# A nanobody on the strand and loop of an HPF/RaiA family protein

## The surface being covered

Which part of the target does the binder cover? It covers a strand near the start of the chain and the loop that follows. The target is an HPF/RaiA family ribosome-associated protein from Solimonas, and the sequence used may be one domain of it. The binder is a nanobody. Its structures and rankings are all computed, not measured, so any predicted effect on binding may turn out to be wrong.

Target sequence: MLQPLQMTFRNLEPSPALETRIRKFAERIDRFYGAIVGCRVVVDRQNGGASPQGLYRASVDLRLPGASIASTRSRGGQHAHEDPYVAVRNAFDAITRLLESHARRQRRPASRRIAAA

Starting binder sequence: QVQLVESGGGVVQPGRSLRLSCAASGSISSFNLIGWYRQAPGKQRELVASINIFYDIINYADSVKGRFTISRDNSKNTMYLQMNSLKPEDTAVYYCYAELERRLSPGTYRIIDYWGQGTQVTVSS

Here is the predicted structure of the unmutated complex.
């Protein structure tokens, strides 16, 4: 990525393991797509009246050349979960699906670049 | 640990004014954002006004623009909400809010939300 990964943790103390997990997800997407300008990840701990232990929601925003996409535009990227690792995985799964859809709309003879792994 | 204490709520007639105050127990110089939210019965809590401390940028909800003014006094660790031309629709519990941002490492941030206990504002004939 051209810009460093940004991570923001709202209302929680992140573990080094969670930070490492997010970096690995971002690195994997960067390898597959190859044109990501920047990535911003937010992990937010929610206090709900019906859920006293709280739930976690994660979002991933990607800046692409001439475009941006956000995991929250996908149904899977909006779900809160009791486990922050699951919330992060769901957000990255959602952004991956949106990236694939974006690449398909931009389809070119060079689509083999995406599958270089 | 930051504590926020609101004061100045009450019952007033439509068209009157109130001034809310929020005192912070710690230094407000480290906050990235301070503001006021409100919650009417049966409704979700909504932003009323905020100040981004670093950029000194103020935002208002459309419903209060031109009527409400947010301000602060850093020497007293206090923020204010001047509410003019009050309407029955402004009836709500008003909450003082502060957001503490801490950089953990380059590109990695932690944000903590602090809330007051709320003060009732009632606008009725």
């Amino acid at each position: 990525m051209l810009q460093p990964l940004q991570m923001t943790f709202r209302n929680l103390e992140p573990s080094p393991a969670l930070e490492t997990r997010i970096r690995k997800f971002a690195e994997r997407i960067d390898r597959f797509y190859g044109a990501i300008v920047g990535c911003r990840v937010v992990v937010d701990r929610q206090n709900g009246g019906a859920s006293p232990q709280g739930l976690y929601r994660a979002s991933v925003d990607l800046r692409l050349p001439g475009a941006s996409i956000a995991s929250t535009r996908s149904r899977g990227g909006q779900h809160a979960h009791e486990d922050p690792y699951v919330a992060v995985r769901n957000a990255f799964d959602a952004i991956t699906r949106l990236l694939e859809s974006h690449a398909r709309r931009q389809r070119r003879p060079a689509s083999r670049r995406i599958a270089a792994a | 640990q930051v504590q926020l204490v609101e004061s100045g709520g009450g019952v007033v007639q439509p068209g009157r004014s109130l001034r809310l105050s929020c005192a912070a127990s710690g230094s407000i110089s480290s906050f990235n954002l301070i503001g006021w939210y409100r919650q009417a019965p049966g409704k979700q809590r909504e932003l009323v006004a905020s100040i981004n401390i670093f950029y000194d940028i103020i935002n208002y909800a459309d419903s209060v623009k031109g009527r409400f003014t947010i301000s602060r006094d850093n020497s007293k660790n206090t923020m204010y909400l001047q509410m003019n031309s009050l309407k029955p629709e402004d009836t709500a519990v008003y909450y003082c809010y502060a957001e503490l941002e801490r950089r953990l490492s380059p590109g990695t941030y932690r944000i903590i939300d602090y809330w007051g206990q709320g003060t009732q504002v009632t606008v009725s004939s």

Residues are numbered sequentially along each chain, not by an antibody scheme.

What does this surface offer? The target's strand runs through Q6, M7, T8, F9 and R10, and its loop continues through N11, L12, E13 and P14. This gives a binder backbone to pair with, a positive charge at R10, a negative one at E13, and nonpolar patches at F9 and P14.

How does the starting binder use it? It relies on CDR3, its longest loop. Binder residues G107, Y109 and I111 pair backbone to backbone with the target's strand. E99 and D113 form salt bridges with R10, R110 forms one with E13, and L104 sits against P14.

## The pairing segment of CDR3 and its approach

How is binding affected by L to E at position 104 together with Y to W at position 109? Negatively, by the prediction: the pair ranks worse, and the starting design stays the current lead. L104 rests on the target's P14, while Y109 pairs through its backbone with M7 and F9 and lays its ring on T8. Neither new residue is placed confidently, so the replacement contacts are unknown. A charged glutamate is probably a poor partner for nonpolar P14, but the trial can't separate that from the effect of the bulkier tryptophan.

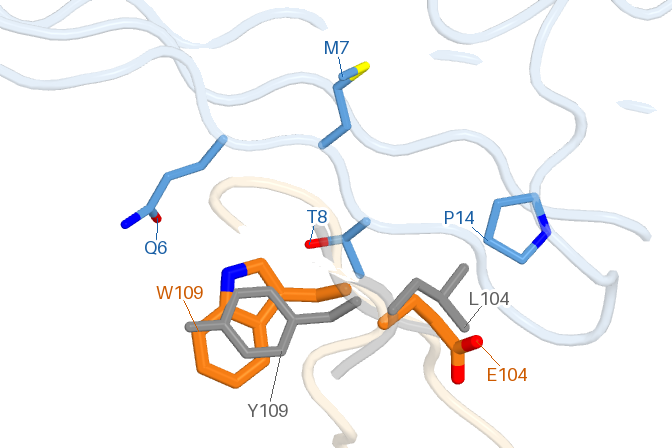
Close-up of Y109W and L104E, with the old side chains in gray, the new ones in orange and the target's Q6, M7, T8 and P14 in blue. Here and below, any dashes link polar atoms that lie close in one sampled model; the description keeps to bonds found in a majority of the models.

If S to T at position 105 went into the binder, would the complex with the target be more or less stable? Less stable, the model expects, so this mutation is dropped. S105 lies in CDR3 just after L104 and only grazes the target's R23. The threonine has no reliable modelled position. It adds just one methyl group, so the loop may have little spare room here, but the slight original contact doesn't really explain the loss.

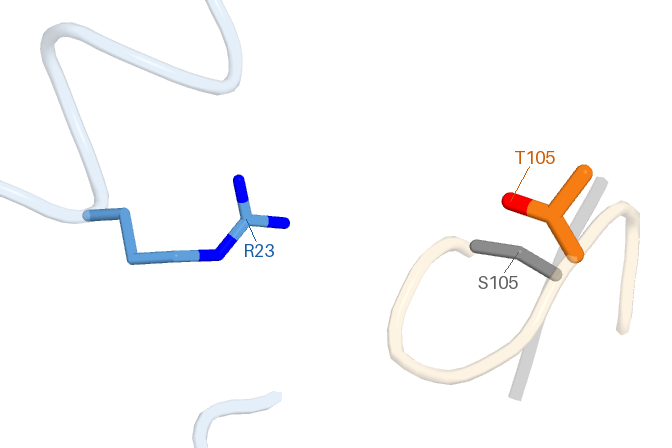
Close-up of S105T with the target's R23.

How should the Y to T variant at position 109 be ranked against the current lead in binding the target? Above it, by prediction, and T109 is carried forward. The position is in the middle of the pairing segment. The tyrosine's backbone bonds to the target's M7 and F9 remain with threonine, and only the side chain's packing on T8 disappears. The backbone pairing seems to matter more here than a large ring, so a smaller side chain may be enough.

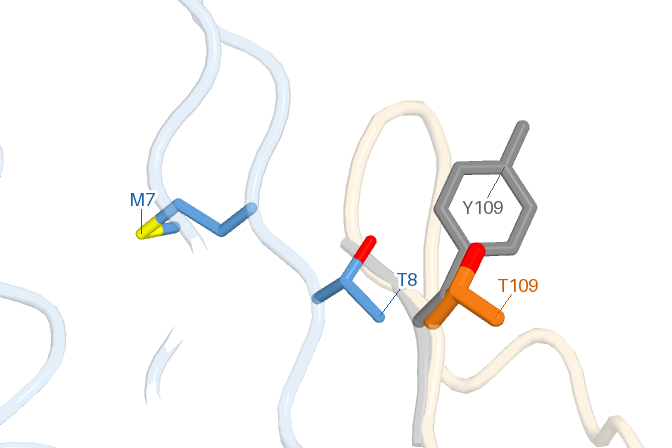
Close-up of Y109T with the target's M7 and T8.

How is binding affected by T to N at position 109 together with I to F at position 111? Very negatively, according to the computed ranking, and the current lead keeps T109 and I111. Both residues pair with the target's strand through their backbones, T109 with M7 and F9, and I111 with F9 and N11. I111 also packs its side chain on T8 and R10. No trustworthy placement exists for either newcomer. Phenylalanine is much bulkier than isoleucine and may not fit the same space, though the asparagine could be equally responsible.

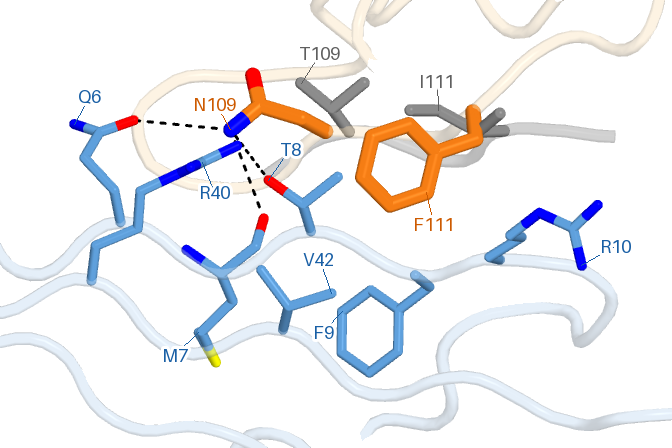
Close-up of I111F and T109N with the target's Q6, M7, T8, F9, R10, R40 and V42.

If T to S at position 109 and I to L at position 111 went into the binder together, would the complex with the target be more or less stable? Much less stable, the prediction says, and neither mutation is kept. The same two pairing residues are at stake, with the same backbone bonds to M7, F9 and N11 and the same isoleucine packing on T8 and R10. The model is unsure where the serine and leucine go. Both swaps are mild in size and polarity, so the known contacts don't explain so large a drop, nor show which mutation causes it.

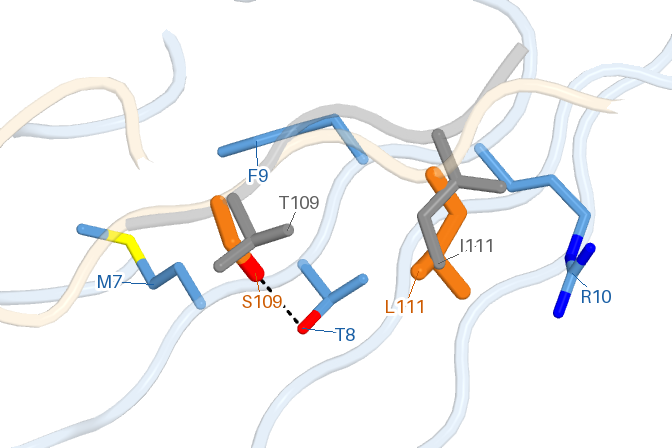
Close-up of I111L and T109S with the target's M7, T8, F9 and R10.

## The charged residues around R10 and E13

How should the variant with R to K at position 110 and D to M at position 113 be ranked against the current lead? Far below it, by prediction, so R110 and D113 stay. In the current lead, R110's side chain bonds to the backbone of the target's L12 and packs on E13. D113 forms a salt bridge with R10, and also hydrogen-bonds to N11 and packs on it. The new residues have no dependable pose. Lysine keeps the positive charge, whereas methionine cannot form the salt bridge, but the pair doesn't reveal which change does the damage.

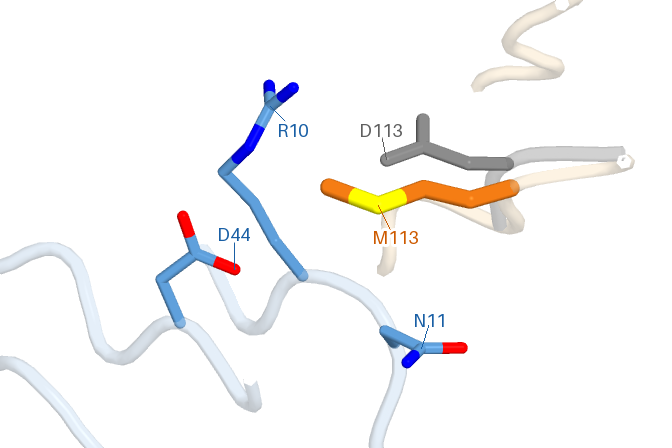
Close-up of D113M with the target's R10, N11 and D44.

How is binding affected by Y to R at position 97 together with E to L at position 99? Strongly and negatively, in the model's estimate, and both original residues remain. They sit at the start of CDR3, facing the target's R10. Y97 has only slight contact with it, while E99 holds it in a salt bridge. The replacements aren't confidently positioned. The pair removes a negative charge and adds a positive one near a positive target residue, which probably creates repulsion where there was attraction. The share of each mutation is unknown.

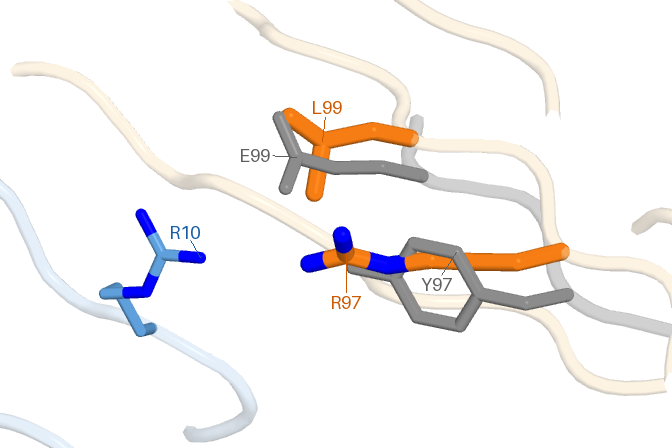
Close-up of Y97R and E99L with the target's R10.

## The far end of the pairing segment

If I to T at position 112 went into the binder, would the complex with the target be more or less stable? More stable, by prediction, and T112 joins the current lead. This CDR3 residue follows the pairing segment and makes only light contact with the target's N11, before and after the mutation. The contact hardly changes, so it can't account for much of the gain. Threonine's polar group may simply suit a spot beside polar N11 better than an all-carbon side chain does.

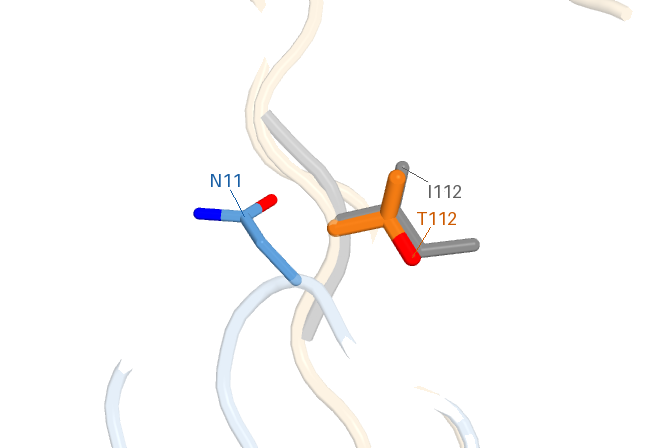
Close-up of I112T with the target's N11.

How should the I to D variant at position 111 be ranked against the current lead? Far below it, the computation suggests, so the isoleucine stays. I111 packs on the target's T8 and R10 while its backbone pairs with F9 and N11. The aspartate has no confident placement. Here the mutation is tested alone, so the predicted loss belongs to this position. A charged side chain is likely a poor substitute for a nonpolar one in this packed spot, even with the opposite charge of R10 nearby.

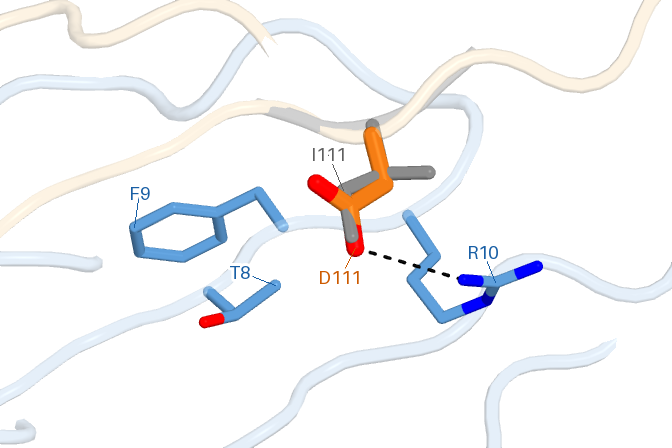
Close-up of I111D with the target's T8, F9 and R10.

How is binding affected by R to Y at position 110 together with I to V at position 111? Positively, by the prediction, and both mutations enter the current lead. R110 had packed on the target's E13 and formed a salt bridge with it. Y110 instead packs on F9 and P14, and its side chain hydrogen-bonds to the backbone of S15 and to E19. V111 keeps the backbone pairing with F9 and N11 and the packing on R10, but gives up T8. Tyrosine combines an aromatic ring with a polar hydroxyl, which may suit this mixed surface. The gain still belongs to the pair.

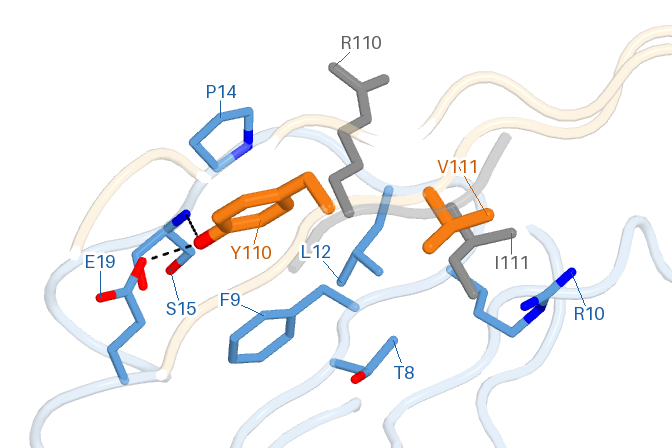
Close-up of R110Y and I111V with the target's T8, F9, R10, L12, P14, S15 and E19.

If D to S at position 113 went into the binder, would the complex with the target be more or less stable? About equally stable, the model predicts, so D113 is retained. Serine loses the salt bridge with the target's R10 and the packing on N11, but keeps the hydrogen bonds to N11, including the one made by its backbone. E99 also holds R10 in a salt bridge, which may be why losing this second negative charge appears to cost little.

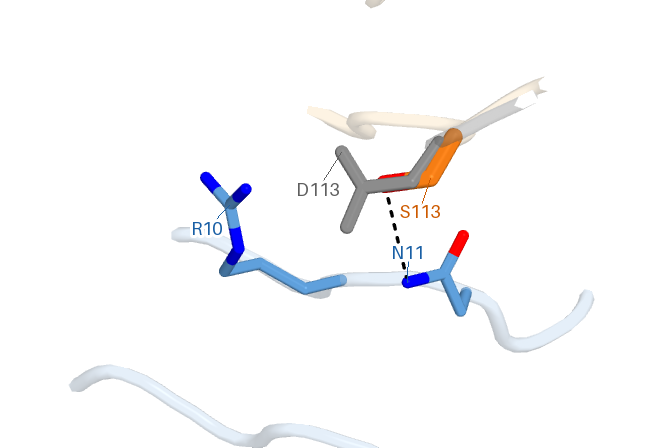
Close-up of D113S with the target's R10 and N11.

## From the start of CDR3 to its tip

How should the variant with E to G at position 99 and G to R at position 107 be ranked against the current lead? Below it, by prediction, and both mutations are set aside. Glycine at 99 has no side chain to reach the target's R10, so the salt bridge is gone and no steady contact replaces it. R107 keeps the backbone bond to M7 and gains packing on P4. That added contact apparently doesn't make up for the lost charge pairing, although the arginine itself could also be harmful.

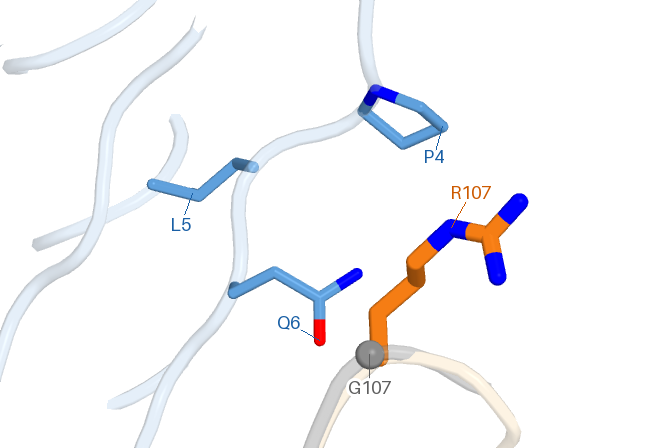
Close-up of G107R with the target's P4, L5 and Q6.

How is binding affected by Y to W at position 110? It isn't, really, as far as the prediction can tell, and Y110 stays. The tryptophan still packs on the target's P14 but trades F9 for L12 and E13. Its side chain bonds to the backbone of L12, in place of the tyrosine's bonds to the S15 backbone and to E19. Both are large aromatic side chains that can also hydrogen-bond, so one set of contacts may roughly offset the other.

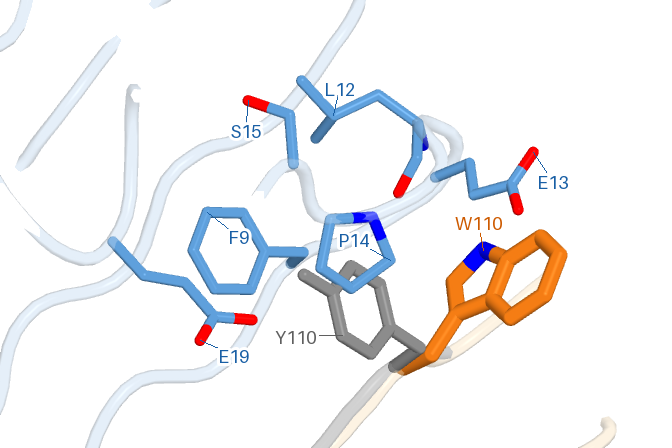
Close-up of Y110W with the target's F9, L12, E13, P14, S15 and E19.

If V to M at position 111 and D to E at position 113 went into the binder together, would the complex with the target be more or less stable? Less stable, the model expects, and the current lead keeps V111 and D113. Yet the listed contacts are unchanged: M111 still pairs with the target's F9 and N11 and packs on R10, and E113 still holds R10 and N11. Both new side chains are longer and more flexible, but nothing in the contacts explains the lower ranking or assigns it to one mutation.

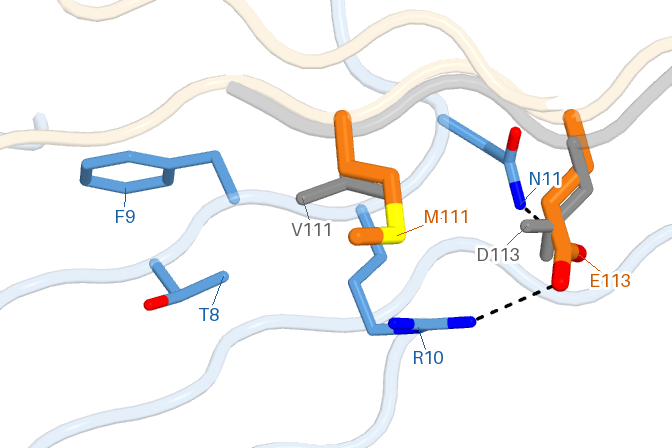
Close-up of V111M and D113E with the target's T8, F9, R10 and N11.

How should the variant with Y to T at position 55 and T to V at position 108 be ranked against the current lead? Above it, by prediction, and both mutations are carried forward. Position 55 is in CDR2 and has no steady contact with the target as either residue. At 108, in CDR3, threonine packs on the target's F9, while valine packs on F9 and also E19. The nonpolar valine probably suits F9 well, but the trial doesn't rule out a contribution from position 55.

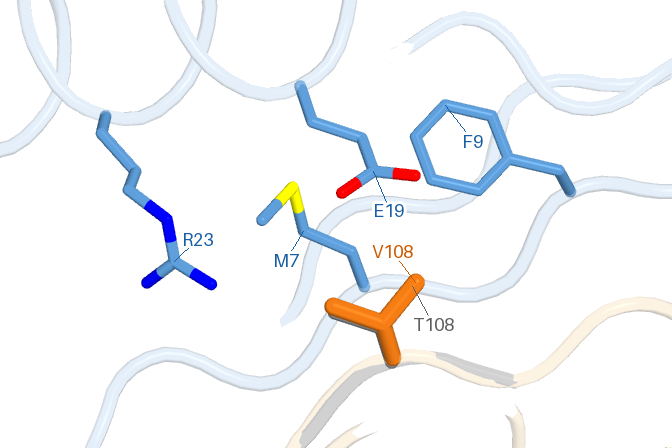
Close-up of T108V with the target's M7, F9, E19 and R23.

## The finished interface

Which design ends up best? It is the one from this last trial, carrying T55, V108, T109, Y110, V111, T112 and otherwise the starting sequence. It is predicted to bind far better than the start, through an interface modelled with moderate confidence. Whether it binds in reality is unknown.

Final binder sequence: QVQLVESGGGVVQPGRSLRLSCAASGSISSFNLIGWYRQAPGKQRELVASINIFTDIINYADSVKGRFTISRDNSKNTMYLQMNSLKPEDTAVYYCYAELERRLSPGVTYVTDYWGQGTQVTVSS

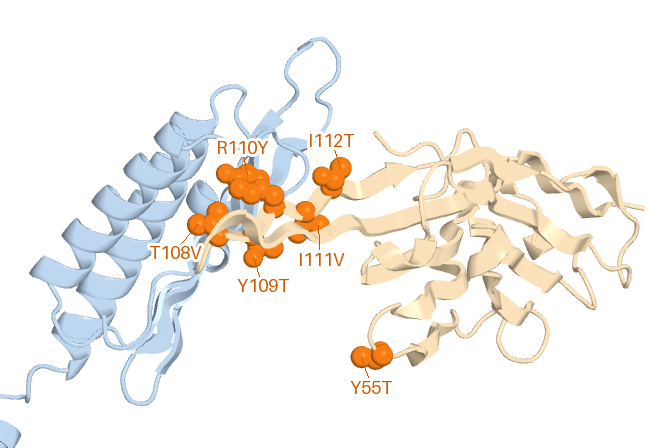
The whole final complex, with the target in pale blue, the binder in pale orange and the side chains that differ from the start as orange spheres.

## What this target wants from a binder

Which positions carry the interface? The predictions favor a CDR3 that pairs with the target's strand through the backbones of 107, 109 and 111. At 109, threonine is preferred to tyrosine. At 111, isoleucine and valine both appear in leading designs, while aspartate alone is strongly disfavored. Phenylalanine, leucine and methionine also fared poorly there, but always alongside a second mutation.

What should face R10? A negative charge at 99 looks worth keeping, since both variants without it rank lower, though each carried another mutation. At 113, aspartate and serine come out level, so the charge there seems less essential.

What suits the loop and the neighboring E19? A large aromatic side chain with hydrogen-bonding ability at 110, either tyrosine or tryptophan, and probably a small nonpolar one at 108. Leucine at 104 fits nonpolar P14.

What is best avoided? The predictions advise against a charge at 111 and against even the small enlargement of S105. They also urge caution with paired mutations in the strand-pairing segment, where even mild swaps coincided with large predicted losses.